# Tuning a minibinder against a DUF86 protein

The target was a DUF86 domain-containing protein from unclassified Candidatus Micrarchaeota.

Target sequence: MKLDSPLFRLKHILERIEMIDLFMDCVSKKEFMENREKQEAVLRCFEIIGEAVNQLSKEFTKKHARVDWSNSVGLRIRAAHLYYSIDWNIVWDSYKNALPQFKQQIEKIIAEEENKT

Starting minibinder, 68 residues: SKERLLADIAEAAREKFADEPELAEALIRIFRGAASKGKSTSGILAILQKISPDLYDEVRRALEAESQ

This is the structural model for those sequences.
């Protein structure tokens, strides 16, 4: 089995997306801004997503160019946290406004890769 | 039992996320909260399977070993 295959990496990305959704289920912005444990758990998931996206081959990302990989939510947060103090409003906005579309894109690609006909 | 299931989840999560203990503990707290609010063992397992098939498989193996 290829443990470093694109499909394997996408499934790891989806796992972290699902964890974010679970951590944030029924959580308001106020609750998120006041809960350091959730903040750090969600941030860590986004960072892992960004690292996994960064490790996708250029061949694979060109094959699935409908996704803007270089501006994906995980990479944006990873880059920002590497060089700057994290702004938790950006993390919240990424969860609310970017992650749902990215999740749907990842799910579609996984389905396509599993159904190679 | 729920207590056994939660203990198996905690052990598996801490092993899987040994390098990210904050993720393990946040996840464990979520499942403990679900159990305290009355979610069934089958409901807890369904959530686990959806979010992490690898973690689900580890927990299933532990439950099977305990039934031996």
């Amino acid at each position: 089995m290829k443990l470093d295959s694109p499909l394997f990496r996408l499934k790891h990305i989806l796992e972290r997306i699902e964890m974010i959704d679970l951590f944030m289920d029924c959580v308001s912005k106020k609750e998120f801004m006041e809960n350091r444990e959730k903040q750090e758990a969600v941030l860590r998931c986004f960072e892992i997503i960004g690292e996994a996206v960064n490790q996708l081959s250029k061949e694979f990302t060109k094959k699935h160019a409908r996704v803007d990989w270089s501006n994906s939510v995980g990479l944006r947060i990873r880059a920002a946290h590497l060089y700057y103090s994290i702004d938790w409003n950006i993390v919240w906005d990424s969860y609310k406004n970017a992650l749902p579309q990215f999740k749907q894109q990842i799910e579609k690609i996984i389905a396509e890769e599993e159904n190679k006909t | 039992s729920k207590e056994r299931l939660l203990a198996d989840i905690a052990e598996a999560a801490r092993e899987k996320f040994a390098d990210e203990p904050e993720l393990a503990e946040a996840l464990i707290r979520i499942f403990r909260g679900a159990a305290s609010k009355g979610k069934s063992t089958s409901g807890i397992l369904a959530i686990l399977q959806k979010i992490s098939p690898d973690l689900y498989d580890e927990v299933r193996r532990a439950l099977e070993a305990e039934s031996q």

The site lay on the target's helices, where hydrophobic Met19, Leu22, Phe23 and Ala41 sat among charged residues, including Glu15, Arg16, Glu18, Glu37 and Arg44. All structures and binding outcomes here were computed from models of the complex, not measured. Each design was compared with the parent sequence, meaning the best one up to that point, and substitutions always refer to the binder.

## 1. F17Y and D54Q

F17Y with D54Q was predicted to bind worse than the starting sequence. Binder Tyr17 kept the loop's packing against target Arg16 and Met19 and added a hydrogen bond to target Glu15. D54Q removed a negative charge near that same glutamate. Both changes looked chemically helpful, so the contacts did not explain the loss.

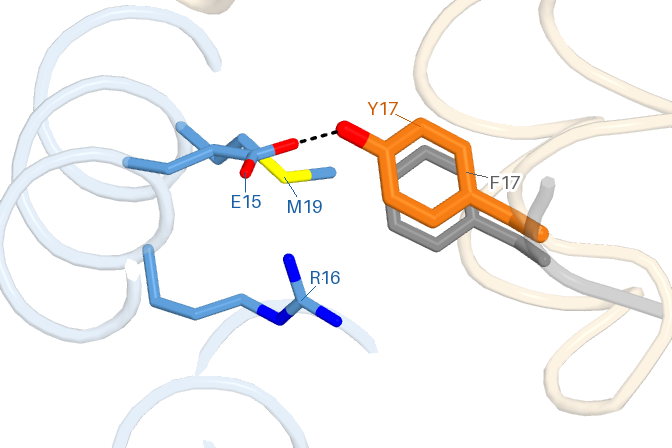
F17Y, with the old side chain in gray, the new one in orange, and target Glu15, Arg16 and Met19 in blue. Throughout, dashed lines are the polar contacts of just the one model drawn; some don't hold up in repeat predictions, and the text doesn't count them.

## 2. S52D

S52D greatly reduced predicted binding. Binder Ser52, in a loop, had hydrogen-bonded to target Glu15, whereas the variant could not be placed reliably. Aspartate probably turned a donor facing a carboxylate into a repelling charge.

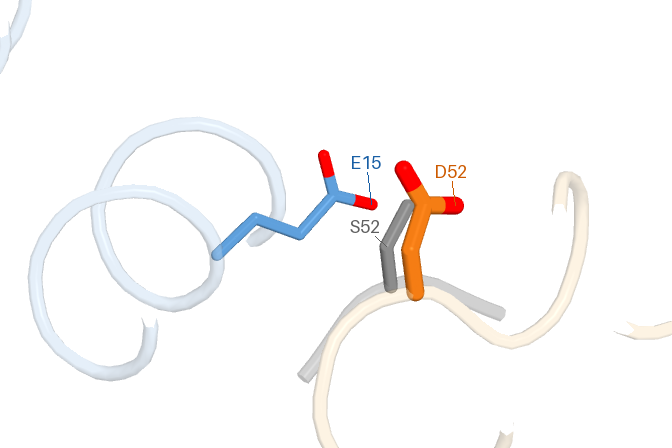
S52D beside target Glu15.

## 3. I30T

I30T came out ahead in the prediction and was carried forward in the parent sequence. In binder helix 2, Ile30 had rested against target Leu22 and Phe23, while the smaller, more polar threonine met only Leu22. Binder Leu23 also lost touch with target Phe23. These lost contacts offered no clear reason for the gain.

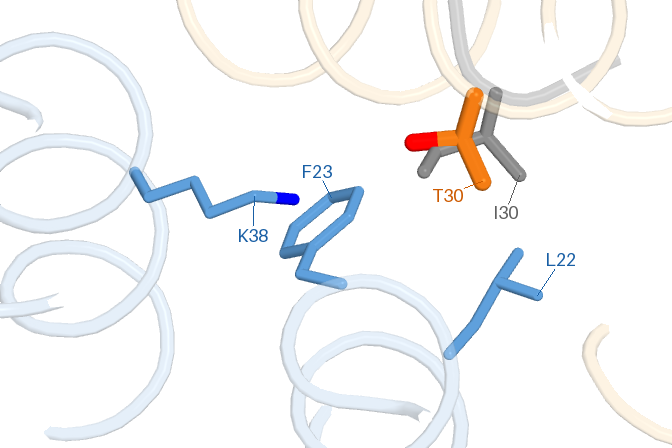
I30T with target Leu22, Phe23 and Lys38.

## 4. F17L, E25L and F31Y

Together, F17L, E25L and F31Y were predicted to destabilize the complex strongly. Binder Phe17 had contacted target Arg16 and Met19, binder Phe31 had leaned on target Leu22, and binder Glu25 had only grazed target Glu37. No dependable arrangement emerged for the variant, and the blame could not be divided.

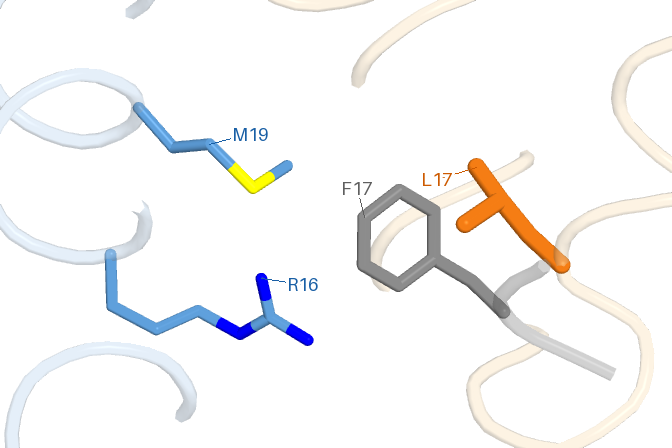
F17L with target Arg16 and Met19.

## 5. L27R

With L27R, the design was predicted to bind far worse. Leu27, in binder helix 2, had covered target Phe23, and the variant's placement was uncertain. A long, charged side chain was presumably a poor partner for this hydrophobic patch.

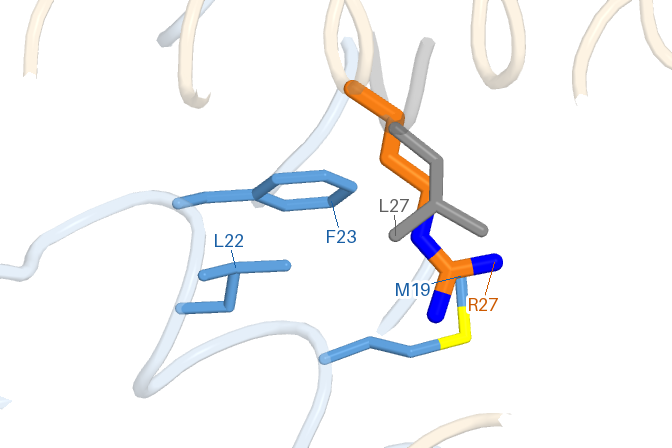
L27R near target Met19, Leu22 and Phe23.

## 6. L23R, A26Y and I47F

The combination of L23R, A26Y and I47F fell far behind in the prediction. Binder Leu23 had nestled among target Met19, Ala41, Arg44 and Cys45, while binder Ala26 and Ile47 had touched target Phe23 and Leu22, respectively. The model gave no trustworthy complex. Crowding by larger side chains was one possible cause, and a positive charge beside target Arg44 was another.

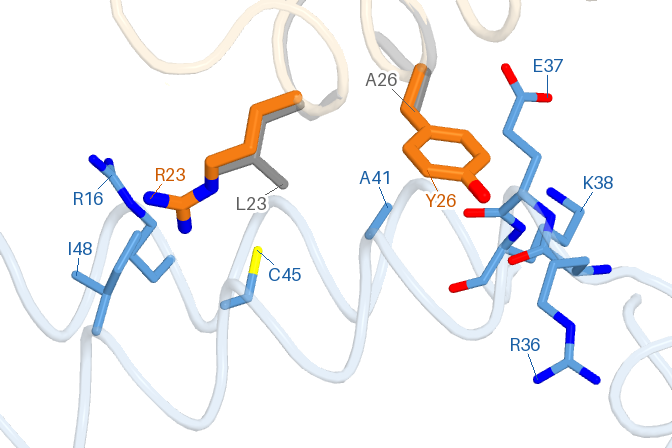
L23R and A26Y overlaid on the parent's pose, with target residues including Arg16, Glu37, Ala41 and Cys45.

## 7. S52Y

Predicted binding was sharply reduced by S52Y. Binder Ser52 had bonded to target Glu15, but the tyrosine variant found no convincing position. Tyrosine also carries a hydroxyl, which suggested that serine's small size mattered as well as its ability to donate a hydrogen bond.

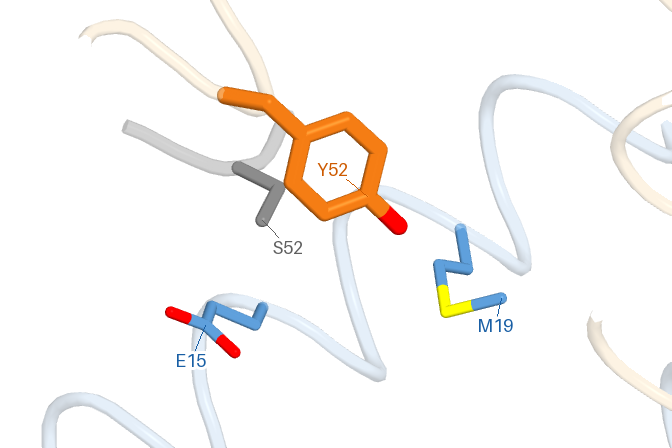
S52Y with target Glu15 and Met19.

## 8. F17L

F17L alone was predicted to bind much worse. Where the binder's ring had lain against target Arg16 and Met19, leucine hardly reached them. Other packing shifted, with gains and losses, and binder Ser52 lost its hydrogen bond to target Glu15. The broad aromatic face seemed to help seat the binder, and its removal could have sufficed to explain design 4.

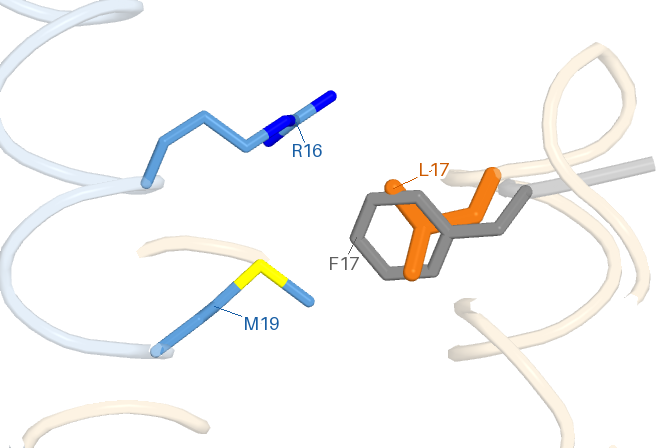
F17L beside target Arg16 and Met19.

## 9. K16R and L27Y

Pairing K16R with L27Y left the design far behind in the prediction. Lys16, in binder helix 1, had formed a salt bridge with target Glu15, and binder Leu27 had met target Phe23. The new contacts could not be read with confidence. Since arginine kept the charge, the bulky tyrosine was the likelier culprit, though it was not tested alone.

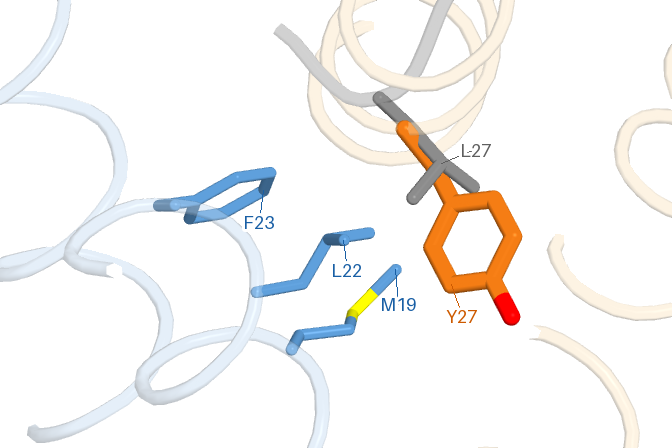
L27Y with target Met19, Leu22 and Phe23.

## 10. L23A

L23A was predicted to destabilize the complex severely. Leu23, in binder helix 2, had reached target Met19, Ala41, Arg44 and Cys45, but alanine merely brushed target Met19 and Phe23. A lone methyl group probably buried too little of this surface.

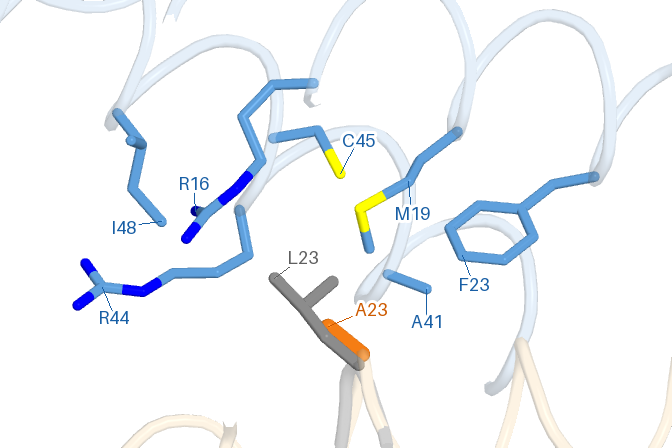
L23A among target residues including Met19, Phe23, Ala41, Arg44 and Cys45.

## 11. F17A, R29L and I51L

F17A, R29L and I51L together greatly reduced predicted binding. They removed the binder's Phe17 ring, erased the charge that had paired with target Glu37, and reshaped a side chain facing target Glu18 and Leu22. No reliable binding geometry remained. Given design 8, losing the ring plausibly contributed.

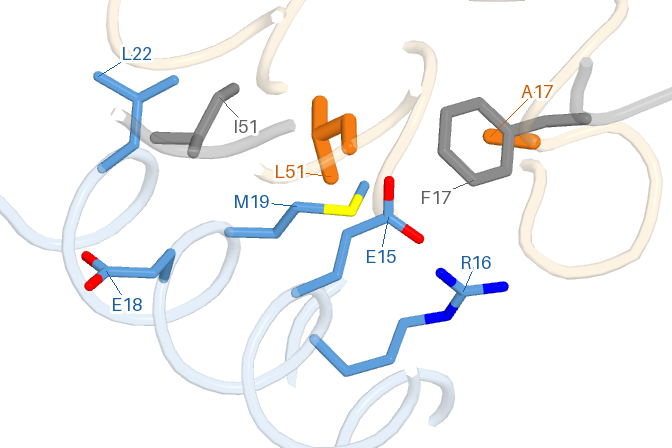
I51L and F17A overlaid on the parent's pose, with target Glu15, Arg16, Glu18, Met19 and Leu22.

## 12. S52D

S52D, now in the parent sequence carrying I30T, was again predicted to bind far worse. This time the contacts could be read: binder Asp52 made no lasting contact, so the hydrogen bond to target Glu15 was gone. Packing around target Glu18 shifted, and a new salt bridge to it from binder Lys50 did not compensate. This fitted the repulsion inferred earlier.

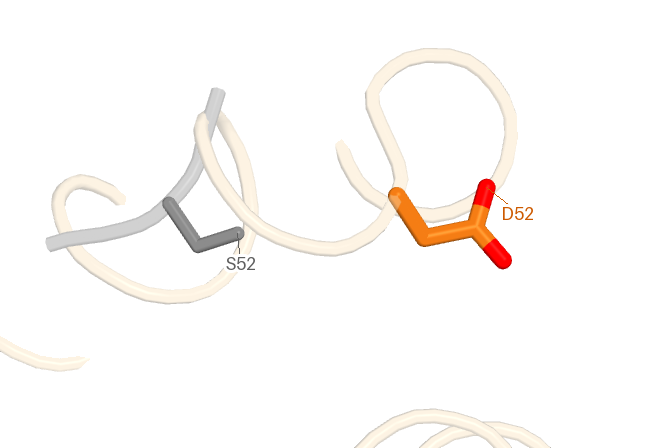
S52D with the old binder overlaid on the new pose and no target residue near enough to draw.

## 13. L27N, I47L and I51K

The design carrying L27N, I47L and I51K came out far behind in the prediction. Binder Leu27 had contacted target Phe23, and both helix 3 isoleucines had contacted target Leu22, with Ile51 also meeting target Glu18. The variant's orientation was unresolved. Asparagine and lysine may have been too polar for this largely hydrophobic surface.

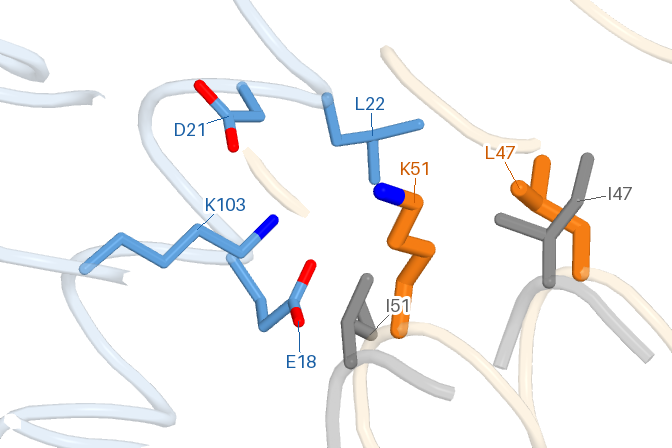
I51K and I47L overlaid on the parent's pose, with target Glu18, Asp21, Leu22 and Lys103.

## 14. E20Q, E22L and L23A

Predicted binding dropped steeply with E20Q, E22L and L23A. Glu20, in a binder loop, had formed salt bridges with target Arg16 and Arg44, which neutral glutamine cannot do, while binder Glu22 had only skimmed target Arg44. No credible complex emerged. Because L23A had been very costly alone, the result said little about either glutamate.

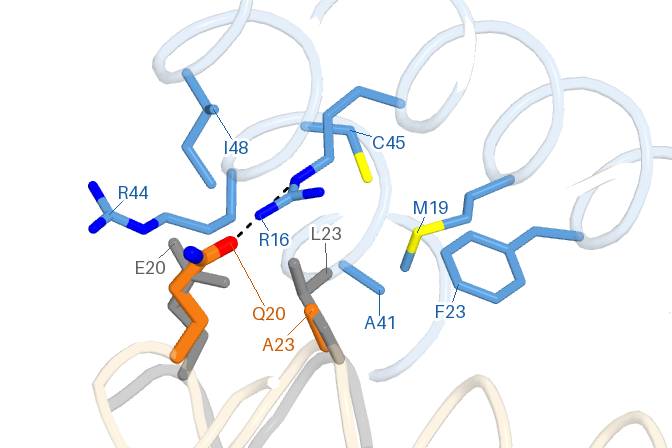
L23A and E20Q with target residues including Arg16, Met19, Arg44 and Ile48.

## 15. K16R and L23V

K16R with L23V improved predicted binding, and both joined I30T in the parent sequence. Binder Arg16 kept the salt bridge to target Glu15. Binder Val23 retained leucine's contact with target Arg44 but not those with Met19, Ala41 or Cys45. Binder Glu22 and Leu27 gained packing on target Glu40 and Met19, respectively, while binder Glu20 and Ile47 lost theirs on target Ile48 and Leu22.

Valine may have let helix 2 settle differently while supplying bulk that alanine lacked. Neither substitution was tested alone, however, so the credit belonged to the pair.

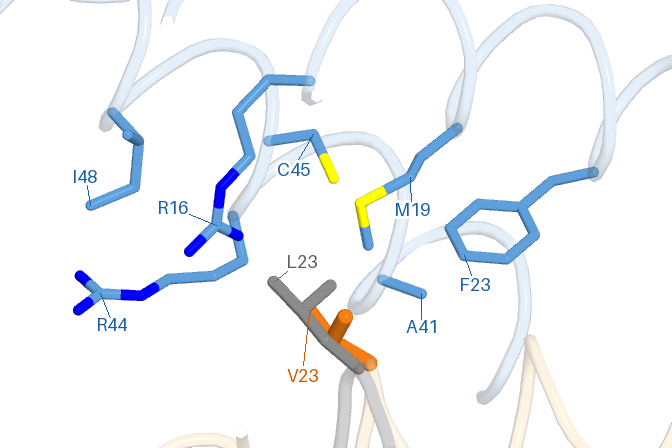
L23V among target residues including Met19, Ala41, Arg44 and Cys45.

## 16. F17L and I47Y

F17L with I47Y was predicted to destabilize the complex greatly. Binder Leu17 held target Met19 but lost target Arg16. Binder Ile47 had by now only grazed target Leu22, and tyrosine found no steady partner. The salt bridge from binder Glu20 to target Arg44 also disappeared, although binder Val23 gained packing. Once more, losing the Phe17 ring accompanied a large setback.

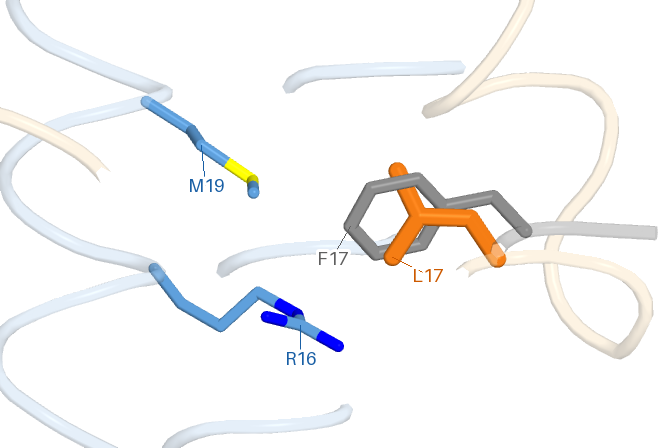
F17L shown with target Arg16 and Met19.

## 17. A26M, K50R and I51V

The design with A26M, K50R and I51V was predicted to bind better, and all three were kept. Binder Ala26 had touched only target Phe23, whereas methionine also extended to target Glu37, Lys38 and Ala41. In binder helix 3, Arg50 preserved the salt bridge to target Glu18 and remained near the like charge of target Lys103. Binder Ile51 had met just target Glu18 in this parent, and valine added Met19 and Leu22. Broader nonpolar packing plausibly explained the gain, though no substitution was isolated.

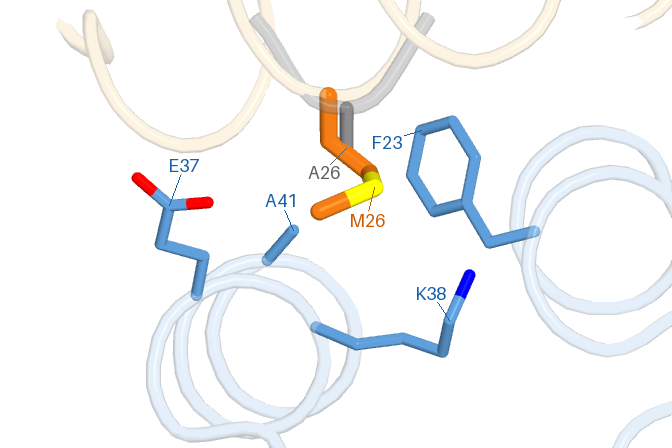
A26M with target Phe23, Glu37, Lys38 and Ala41.

## What the target wanted from a binder

Design 17 was the best overall, carrying K16R, L23V, A26M, I30T, K50R and I51V. It was predicted to bind far better than the starting sequence, with a confidently modelled interface.

Final sequence: SKERLLADIAEAARERFADEPEVAEMLIRTFRGAASKGKSTSGILAILQRVSPDLYDEVRRALEAESQ

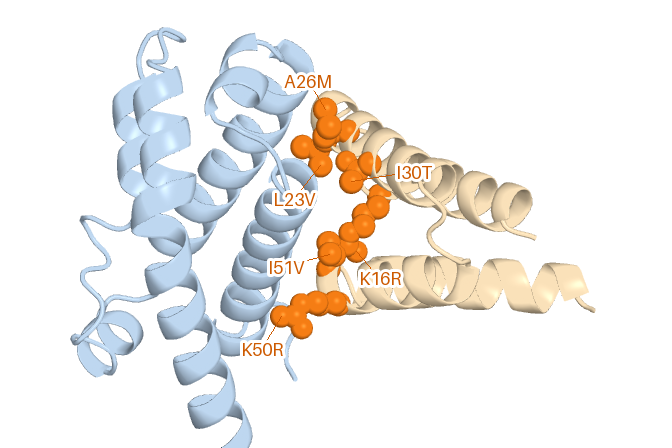
The final complex, with the target in pale blue, the binder in pale orange and the substituted side chains as orange spheres.

The predictions favored closely fitted nonpolar side chains at the center of the site. On the binder, that meant phenylalanine at 17 against target Arg16 and Met19, and leucine at 27 against target Phe23. Valine at 23, methionine at 26 and valine at 51 were favored within their combinations, and threonine was preferred to isoleucine at 30, beside target Leu22.

Around that center, the best model paired opposite charges: binder Arg16, Arg29 and Arg50 with target Glu15, Glu37 and Glu18, respectively, and binder Glu20 with target Arg16 and Arg44. A small hydrogen-bond donor, binder Ser52, suited target Glu15.

The predictions argued most directly against leucine at binder position 17, alanine at 23, arginine at 27, and aspartate or tyrosine at 52.